The target was an archaeal ferredoxin, with the sequence: MADENQITQTVNEQSQQSSKKYKIEHDRPNCIGCAACAAVAPDFWTMHEDGKSDIVGCKTRDDEWEELDIEEKNYQVNKEAADSCPVNVIHITNKETGEKII

The starting binder was a nanobody, numbered sequentially along its chain: QVQLVESGGGLVQAGGSLRLSCAASRYIEDGDVMAWFRRAPGKEREFVAAIFWSDGSAYYADSVKGRFTISRDHAKNTVSLQMNSLRPEDTAVYYCAIFVVEVLGSRIKVDAYWGQGTRVTVSA

A model of the two together, with the target as the first chain:
């Protein structure tokens, strides 16, 4: 009788921990507006009227940087977007390890 | 719709040069960006170079800086990639791309158009 709640809690915690493993940051002030990120990853990147790109669904910080936590399944397409940026203003961090991937 | 036609690929020995060209099927507008990407066997697509059509500002991947030059010919609606000091690791299919910003009412859409690619092989 007593252990069923502990098993349920463990499964739920594993499910939640696998959700958003990566953080995208966008140094938007230094974006040059080449649109490559929006072209290669249109579900996550769009162009704004001012000629710079935005992360879809992001939080905008006071310094105008944008950030979004993403699931592992969305890592590769956003890595391609970051790699396409000729001025390297898109950064990805592994939240579990603290590793700055780009 | 924009069709892009690449040319100039081929086989070259290491240390050699090739010039790639890309012709667009219609006028390229000042807001457009043209780019070269490449895909080596078994690898992901990789950015090579980009040029802003309006002012000719050019940007390069670190792996090609100082060896490759992107340029535009405004009158002919073409972009070119001069590839010097070629290395075996430059072997890939090279794709021309154009990124077009399209305003649809209150929305902004980026449309990417890609060429079929031209193969570059650099032998040791």
């Amino acid at each position: 009788m007593a252990d069923e709640n502990q098993i349920t809690q463990t499964v739920n915690e594993q499910s939640q921990q696998s959700s958003k493993k990566y953080k995208i940051e966008h140094d938007r002030p230094n974006c040059i507006g080449c649109a490559a990120c929006a072209a290669v990853a249109p579900d996550f990147w769009t162009m704004h009227e001012d000629g710079k790109s935005d992360i879809v669904g992001c939080k905008t910080r006071d310094d105008e940087w944008e950030e979004l936590d993403i699931e592992e399944k969305n890592y590769q397409v956003n890595k391609e977007a970051a790699d396409s940026c000729p001025v390297n203003v898109i950064h990805i961090t592994n939240k579990e390890t603290g590793e700055k991937i780009i | 719709q924009v069709q892009l036609v690449e040319s100039g690929g081929g086989l070259v020995q290491a240390g050699g040069s090739l010039r790639l060209s890309c012709a667009a099927s219609r006028y390229i507008e000042d807001g457009d960006v043209m780019a070269w990407f490449r895909r080596a066997p078994g690898k992901e697509r990789e950015f090579v170079a980009a040029i802003f059509w309006s002012d000719g500002s050019a940007y390069y991947a670190d792996s090609v800086k100082g060896r490759f030059t992107i340029s535009r010919d405004h009158a002919k609606n073409t972009v070119s990639l001069q590839m010097n000091s070629l290395r075996p690791e430059d072997t890939a299919v090279y794709y021309c791309a154009i990124f077009v910003v399209e305003v649809l009412g209150s929305r902004i859409k980026v449309d990417a158009y890609w060429g079929q690619g031209t193969r570059v092989t650099v032998s040791a």

All structures and effects described here came from computational prediction, and none was confirmed by experiment.

Introducing leucine in place of Glu29 in the binder left its predicted affinity for the target about unchanged. Neither side chain at this CDR1 position made a steady contact with the target, which probably explains why a charge could be exchanged for a hydrophobic group. The starting binder remained the parent sequence.

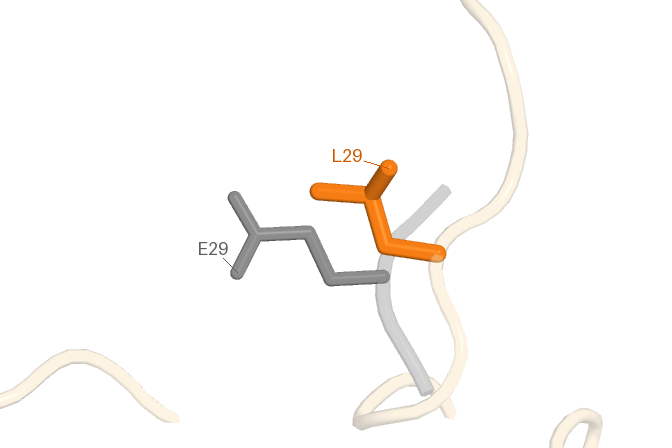
Leucine (orange) in place of binder Glu29 (gray), with no target residue (blue in other close-ups) near enough to be drawn. Dashes in these pictures mark polar contacts in a single prediction; the text follows the consensus of the predictions, so the two can differ.

For leucine in place of Phe52, the predicted binding verdict was strongly unfavorable. In the parent sequence, this CDR2 ring lay against the target loop residues Ile32, Gly33 and Cys34, whereas the variant could not be placed reliably on the target. Leucine is also hydrophobic, so the broad, flat face of the ring may have been what mattered. Phe52 was retained.

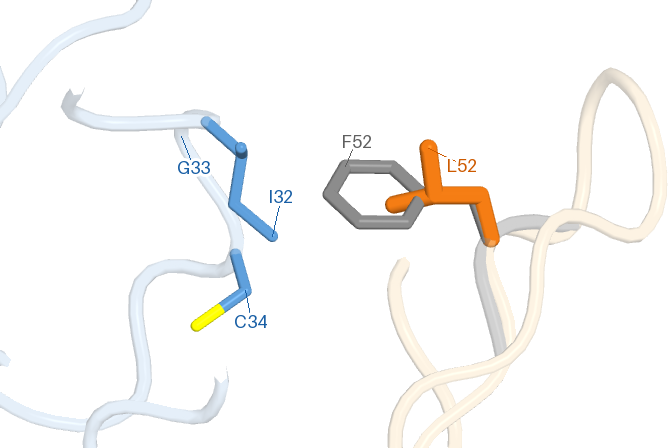
Leucine in place of binder Phe52, laid onto the parent pose beside target Ile32, Gly33 and Cys34.

The binder was next altered by phenylalanine in place of Ile108, and its modelled grip on the target tightened. Isoleucine at this CDR3 position had contacted target Met47, His48 and Glu49. Phenylalanine rested against Met47 and Glu49, while its backbone formed hydrogen bonds to target Thr46 and to the backbone of Met47. The larger side chain may have seated CDR3 better along this target strand. The variant became the parent sequence.

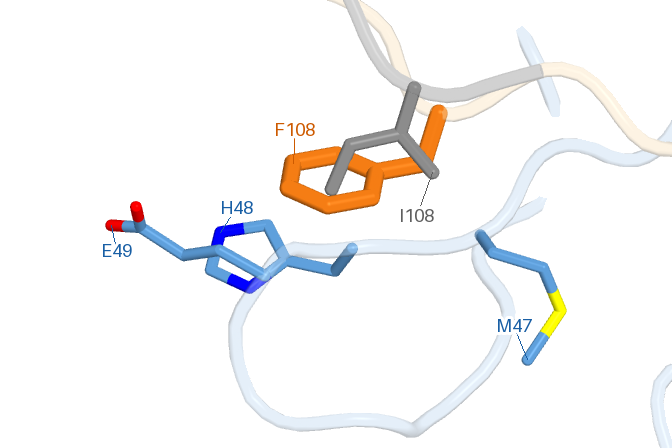
Phenylalanine in place of binder Ile108, with target Met47, His48 and Glu49.

With valine in place of Tyr59, predicted binding was far worse. The CDR2 tyrosine had covered target Ile32, Pro86 and Val87, and without it no dependable binding arrangement emerged. A short, branched side chain probably could not span these nonpolar loop residues. The mutation was discarded.

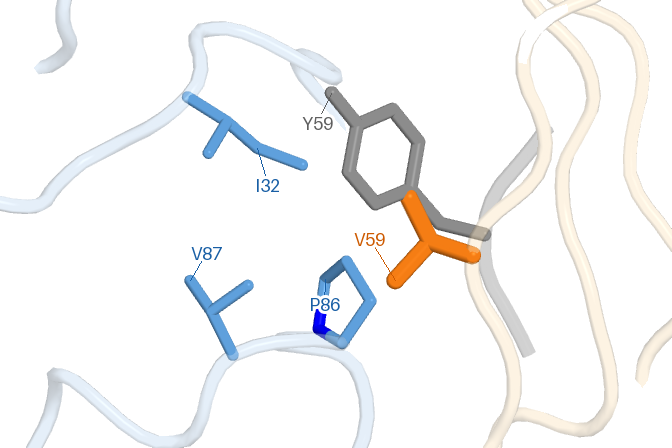
Valine in place of binder Tyr59, with target Ile32, Pro86 and Val87.

The computed interface for serine in place of Arg107 was worse than that of the parent sequence. The CDR3 arginine had only grazed target Thr46, and serine made similarly slight contact with target Met47. However, the neighboring binder residue Phe108 lost its backbone hydrogen bond to Thr46, suggesting that position 107 influenced how the loop met the strand. Arg107 was kept.

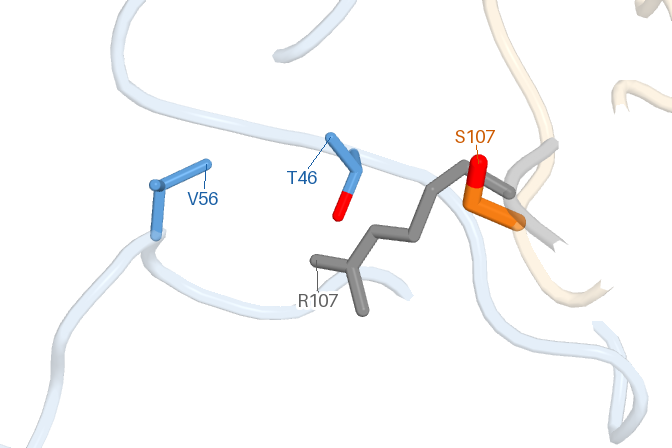
Serine in place of binder Arg107, with target Thr46 and Val56.

Introducing alanine in place of Val110 increased the binder's predicted affinity. This CDR3 valine had contacted target Ala35, Ala38, Ala39 and Met47, of which alanine kept only the helical Ala38 and Ala39. Elsewhere, binder Val101 gained contact with target Met47. The salt bridge from binder Arg45 to target Glu80 was lost, as were the contact of binder Phe47 with target Ser84 and the backbone hydrogen bond between binder Phe108 and target Met47. A methyl group may have fitted more comfortably against the helix, although the contacts alone did not explain the gain. The mutation was carried forward.

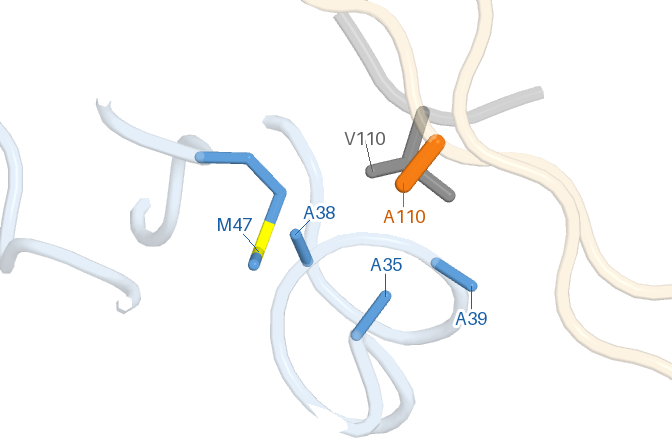
Alanine in place of binder Val110, with target Ala35, Ala38, Ala39 and Met47.

In the trial of methionine in place of Val101, the computed verdict on binding was strongly unfavorable. Both side chains at this CDR3 position lay against target Met47, so the contacts offered no explanation. The longer, more flexible methionine may have supported the loop less well than the compact valine, which was retained.

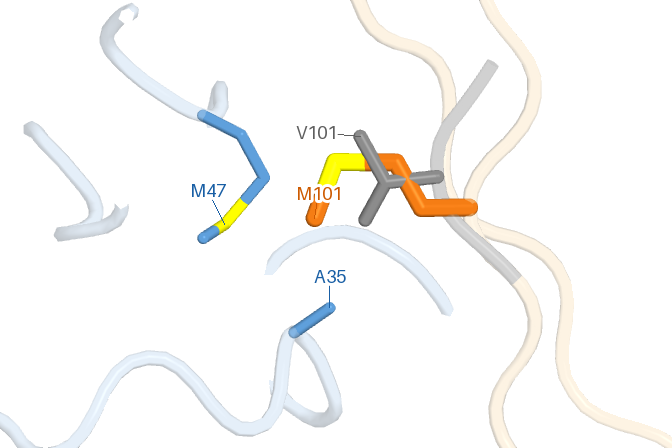
Methionine in place of binder Val101, with target Ala35 and Met47.

The binder was then given histidine in place of Phe52, and its predicted grip loosened greatly. Phenylalanine had covered target Ile32, Gly33 and Cys34. The variant adopted a different pose, in which histidine formed a hydrogen bond to the backbone of target Ile32 and leaned on target Gly51. Together with the leucine result, this suggested that the site favored a side chain both aromatic and nonpolar. The parent sequence was unchanged.

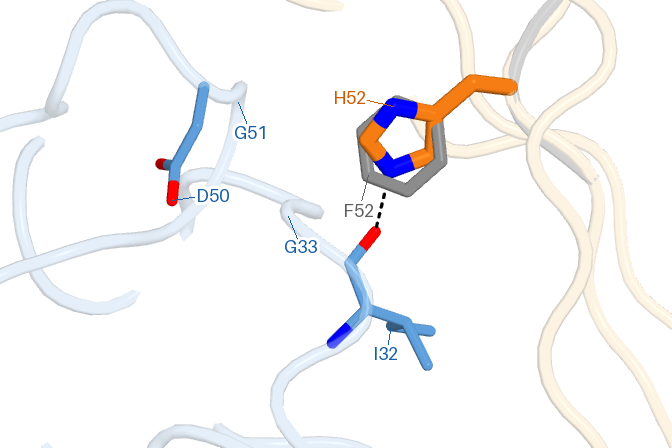
Histidine in place of binder Phe52, with the parent binder laid onto the new pose near target Ile32, Gly33, Asp50 and Gly51.

With lysine in place of Ala112, modelled binding was far worse. The CDR3 alanine had just brushed target Ala39, and the lysine variant had no well-defined position on the target. A long, charged side chain was probably difficult to accommodate beside this nonpolar part of the helix. Ala112 was kept.

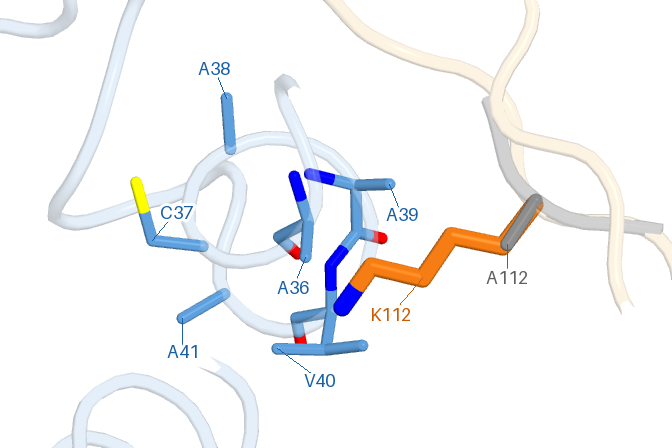
Lysine in place of binder Ala112, laid onto the parent pose beside target residues Ala36 through Ala41.

For isoleucine in place of Phe99, the predicted interface was much poorer than that of the parent sequence. The CDR3 phenylalanine had rested on target Ala36, while the variant yielded no trustworthy complex. Isoleucine preserved hydrophobicity but may have lacked the reach and flat shape needed to meet the helix. The mutation was not adopted.

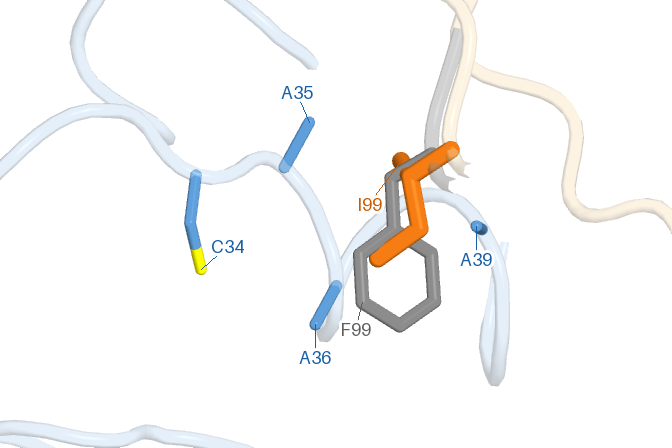
Isoleucine in place of binder Phe99, with target Cys34, Ala35, Ala36 and Ala39.

Introducing tyrosine in place of Val33 left the expected affinity essentially unchanged. The CDR1 valine had contacted only target Cys34, whereas tyrosine spread over target Ile32, Gly33 and Cys34 and formed a hydrogen bond to the Ile32 backbone. Binder Ala50 also gained contact with target Pro86, but binder Phe52 lost its hold on Ile32, Gly33 and Cys34. One ring thus appeared to replace another on the same surface, with little net benefit. Val33 stayed in the parent sequence.

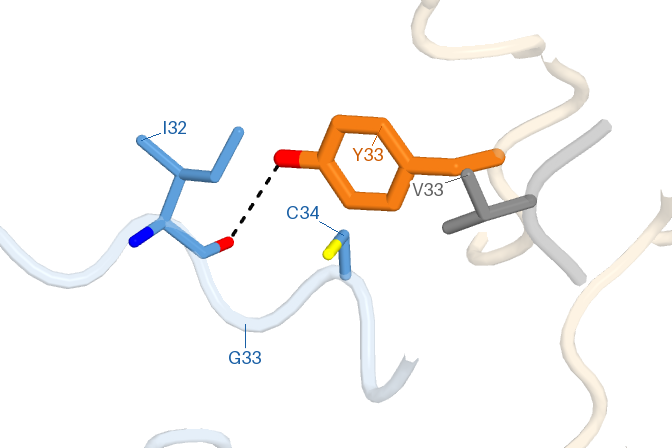
Tyrosine in place of binder Val33, with target Ile32, Gly33 and Cys34.

For methionine in place of Phe108, the predicted binding verdict was neutral. In the current parent sequence, phenylalanine contacted target Met47, His48 and Glu49, and methionine preserved the contacts with Met47 and Glu49. Given the earlier result with isoleucine, hydrophobic reach seemed more important here than aromaticity. Phe108 was retained.

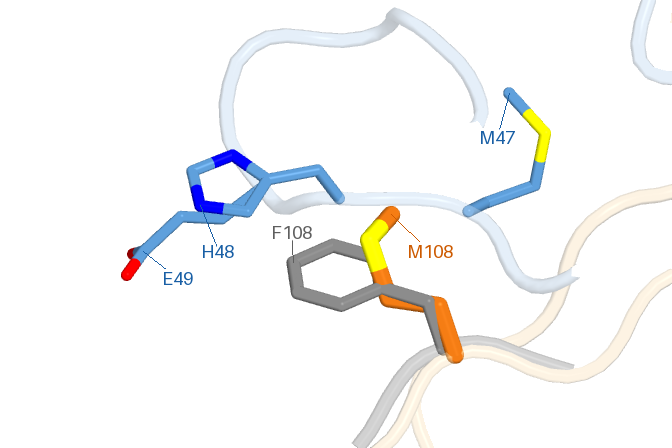
Methionine in place of binder Phe108, with target Met47, His48 and Glu49.

The binder was altered by alanine in place of Tyr59, which sharply loosened its modelled grip. Tyrosine had bridged target Ile32, Pro86 and Val87, and the alanine variant could not be positioned with confidence. As with valine, the likely cause was too little side chain to cover this patch. The mutation was discarded.

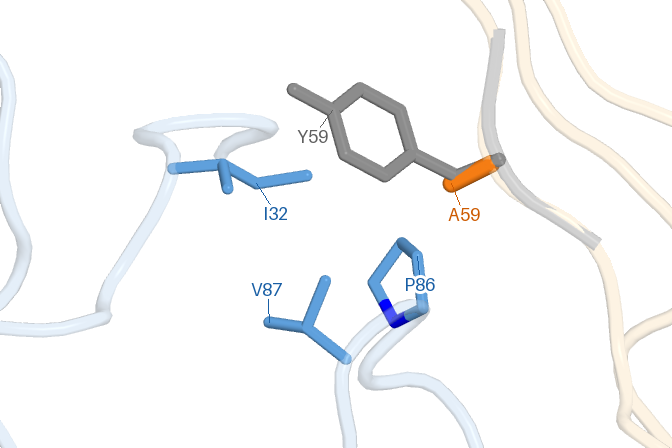
Alanine in place of binder Tyr59, laid onto the parent pose beside target Ile32, Pro86 and Val87.

With tyrosine in place of Asp111, predicted binding was better. Both residues at this CDR3 position made only marginal contact with target Ala39, and binder Val101 lost its contact with target Met47, so the contacts did not account for the improvement. Removing a negative charge may have helped against an acidic target, or tyrosine may have changed the shape of the loop. This variant became the parent sequence.

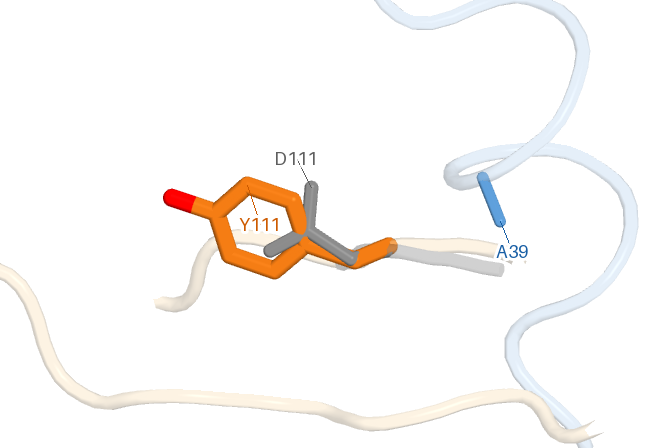
Tyrosine in place of binder Asp111, with target Ala39.

The computed interface for phenylalanine in place of Ala110 was far worse than that of the parent sequence. Alanine had sat against target Ala38 and Ala39, whereas no reliable placement was found for the variant. There was probably too little room for a ring between CDR3 and the helix. Ala110 was kept.

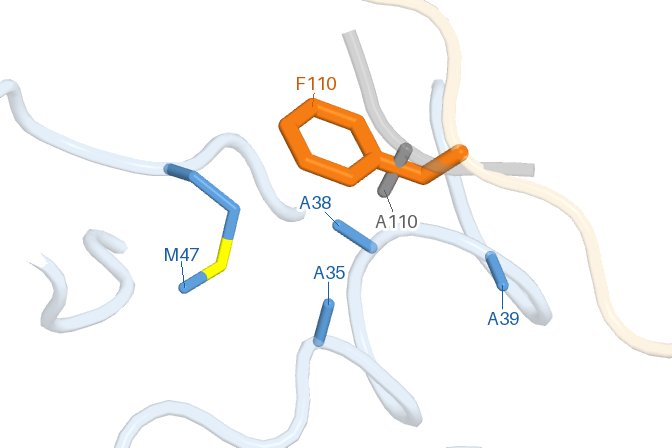
Phenylalanine in place of binder Ala110, with target Ala35, Ala38, Ala39 and Met47.

Introducing methionine in place of Ala110 greatly decreased the predicted affinity. The fit of alanine against target Ala38 and Ala39 again gave way to an uncertain binding arrangement. Because branched, aromatic and flexible side chains all fared worse than alanine, size was the most plausible constraint. The parent sequence was retained.

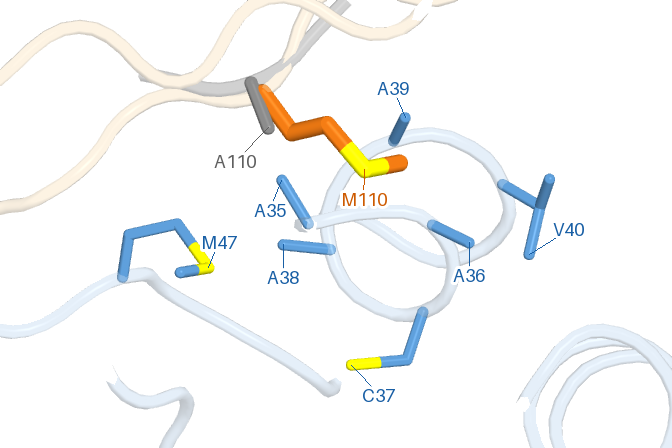
Methionine in place of binder Ala110, laid onto the parent pose beside target Ala35 through Val40 and Met47.

The best design overall carried phenylalanine in place of Ile108, alanine in place of Val110 and tyrosine in place of Asp111. Its predicted binding was far better than that of the starting binder, and its interface was modelled with moderate confidence.

Its sequence was: QVQLVESGGGLVQAGGSLRLSCAASRYIEDGDVMAWFRRAPGKEREFVAAIFWSDGSAYYADSVKGRFTISRDHAKNTVSLQMNSLRPEDTAVYYCAIFVVEVLGSRFKAYAYWGQGTRVTVSA

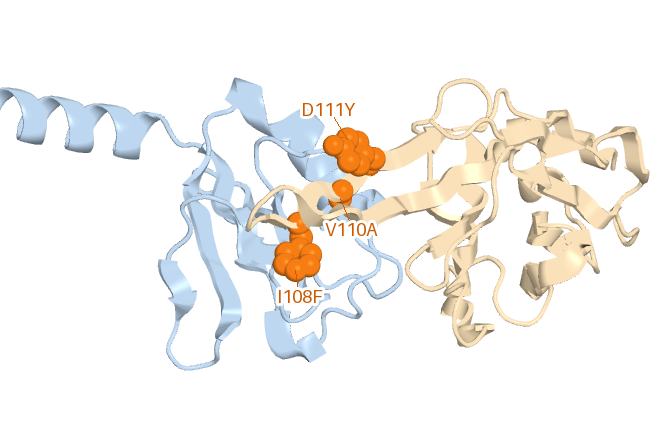
The whole final complex, with the target in pale blue, the binder in pale orange and the mutated binder side chains Phe108, Ala110 and Tyr111 as orange spheres.

Overall, the predictions favored a largely nonpolar interface built around aromatic side chains. Binder Phe52 covered the target loop from Ile32 to Cys34, with binder Val33 alongside, while binder Tyr59 spanned target Ile32, Pro86 and Val87, and binder Phe99 met target Ala36. Binder position 108 favored a long hydrophobic residue, phenylalanine or methionine, against target Met47 and Glu49, whereas position 110 favored alanine against target Ala38 and Ala39. Tyrosine was preferred to aspartate at binder position 111, arginine to serine at 107 and valine to methionine at 101, possibly for indirect reasons.

The binder framework also contributed, although no trial tested it. Its Phe37 and Phe47 contacted target Ser84 and Pro86, respectively, and its Glu44 formed a hydrogen bond to target Gln76 and a salt bridge with target Lys79, while lying near the like-charged target Asp83. The predictions argued most clearly against smaller or more polar replacements for the binder's rings at positions 52, 59 and 99, and against added bulk at positions 101, 110 and 112.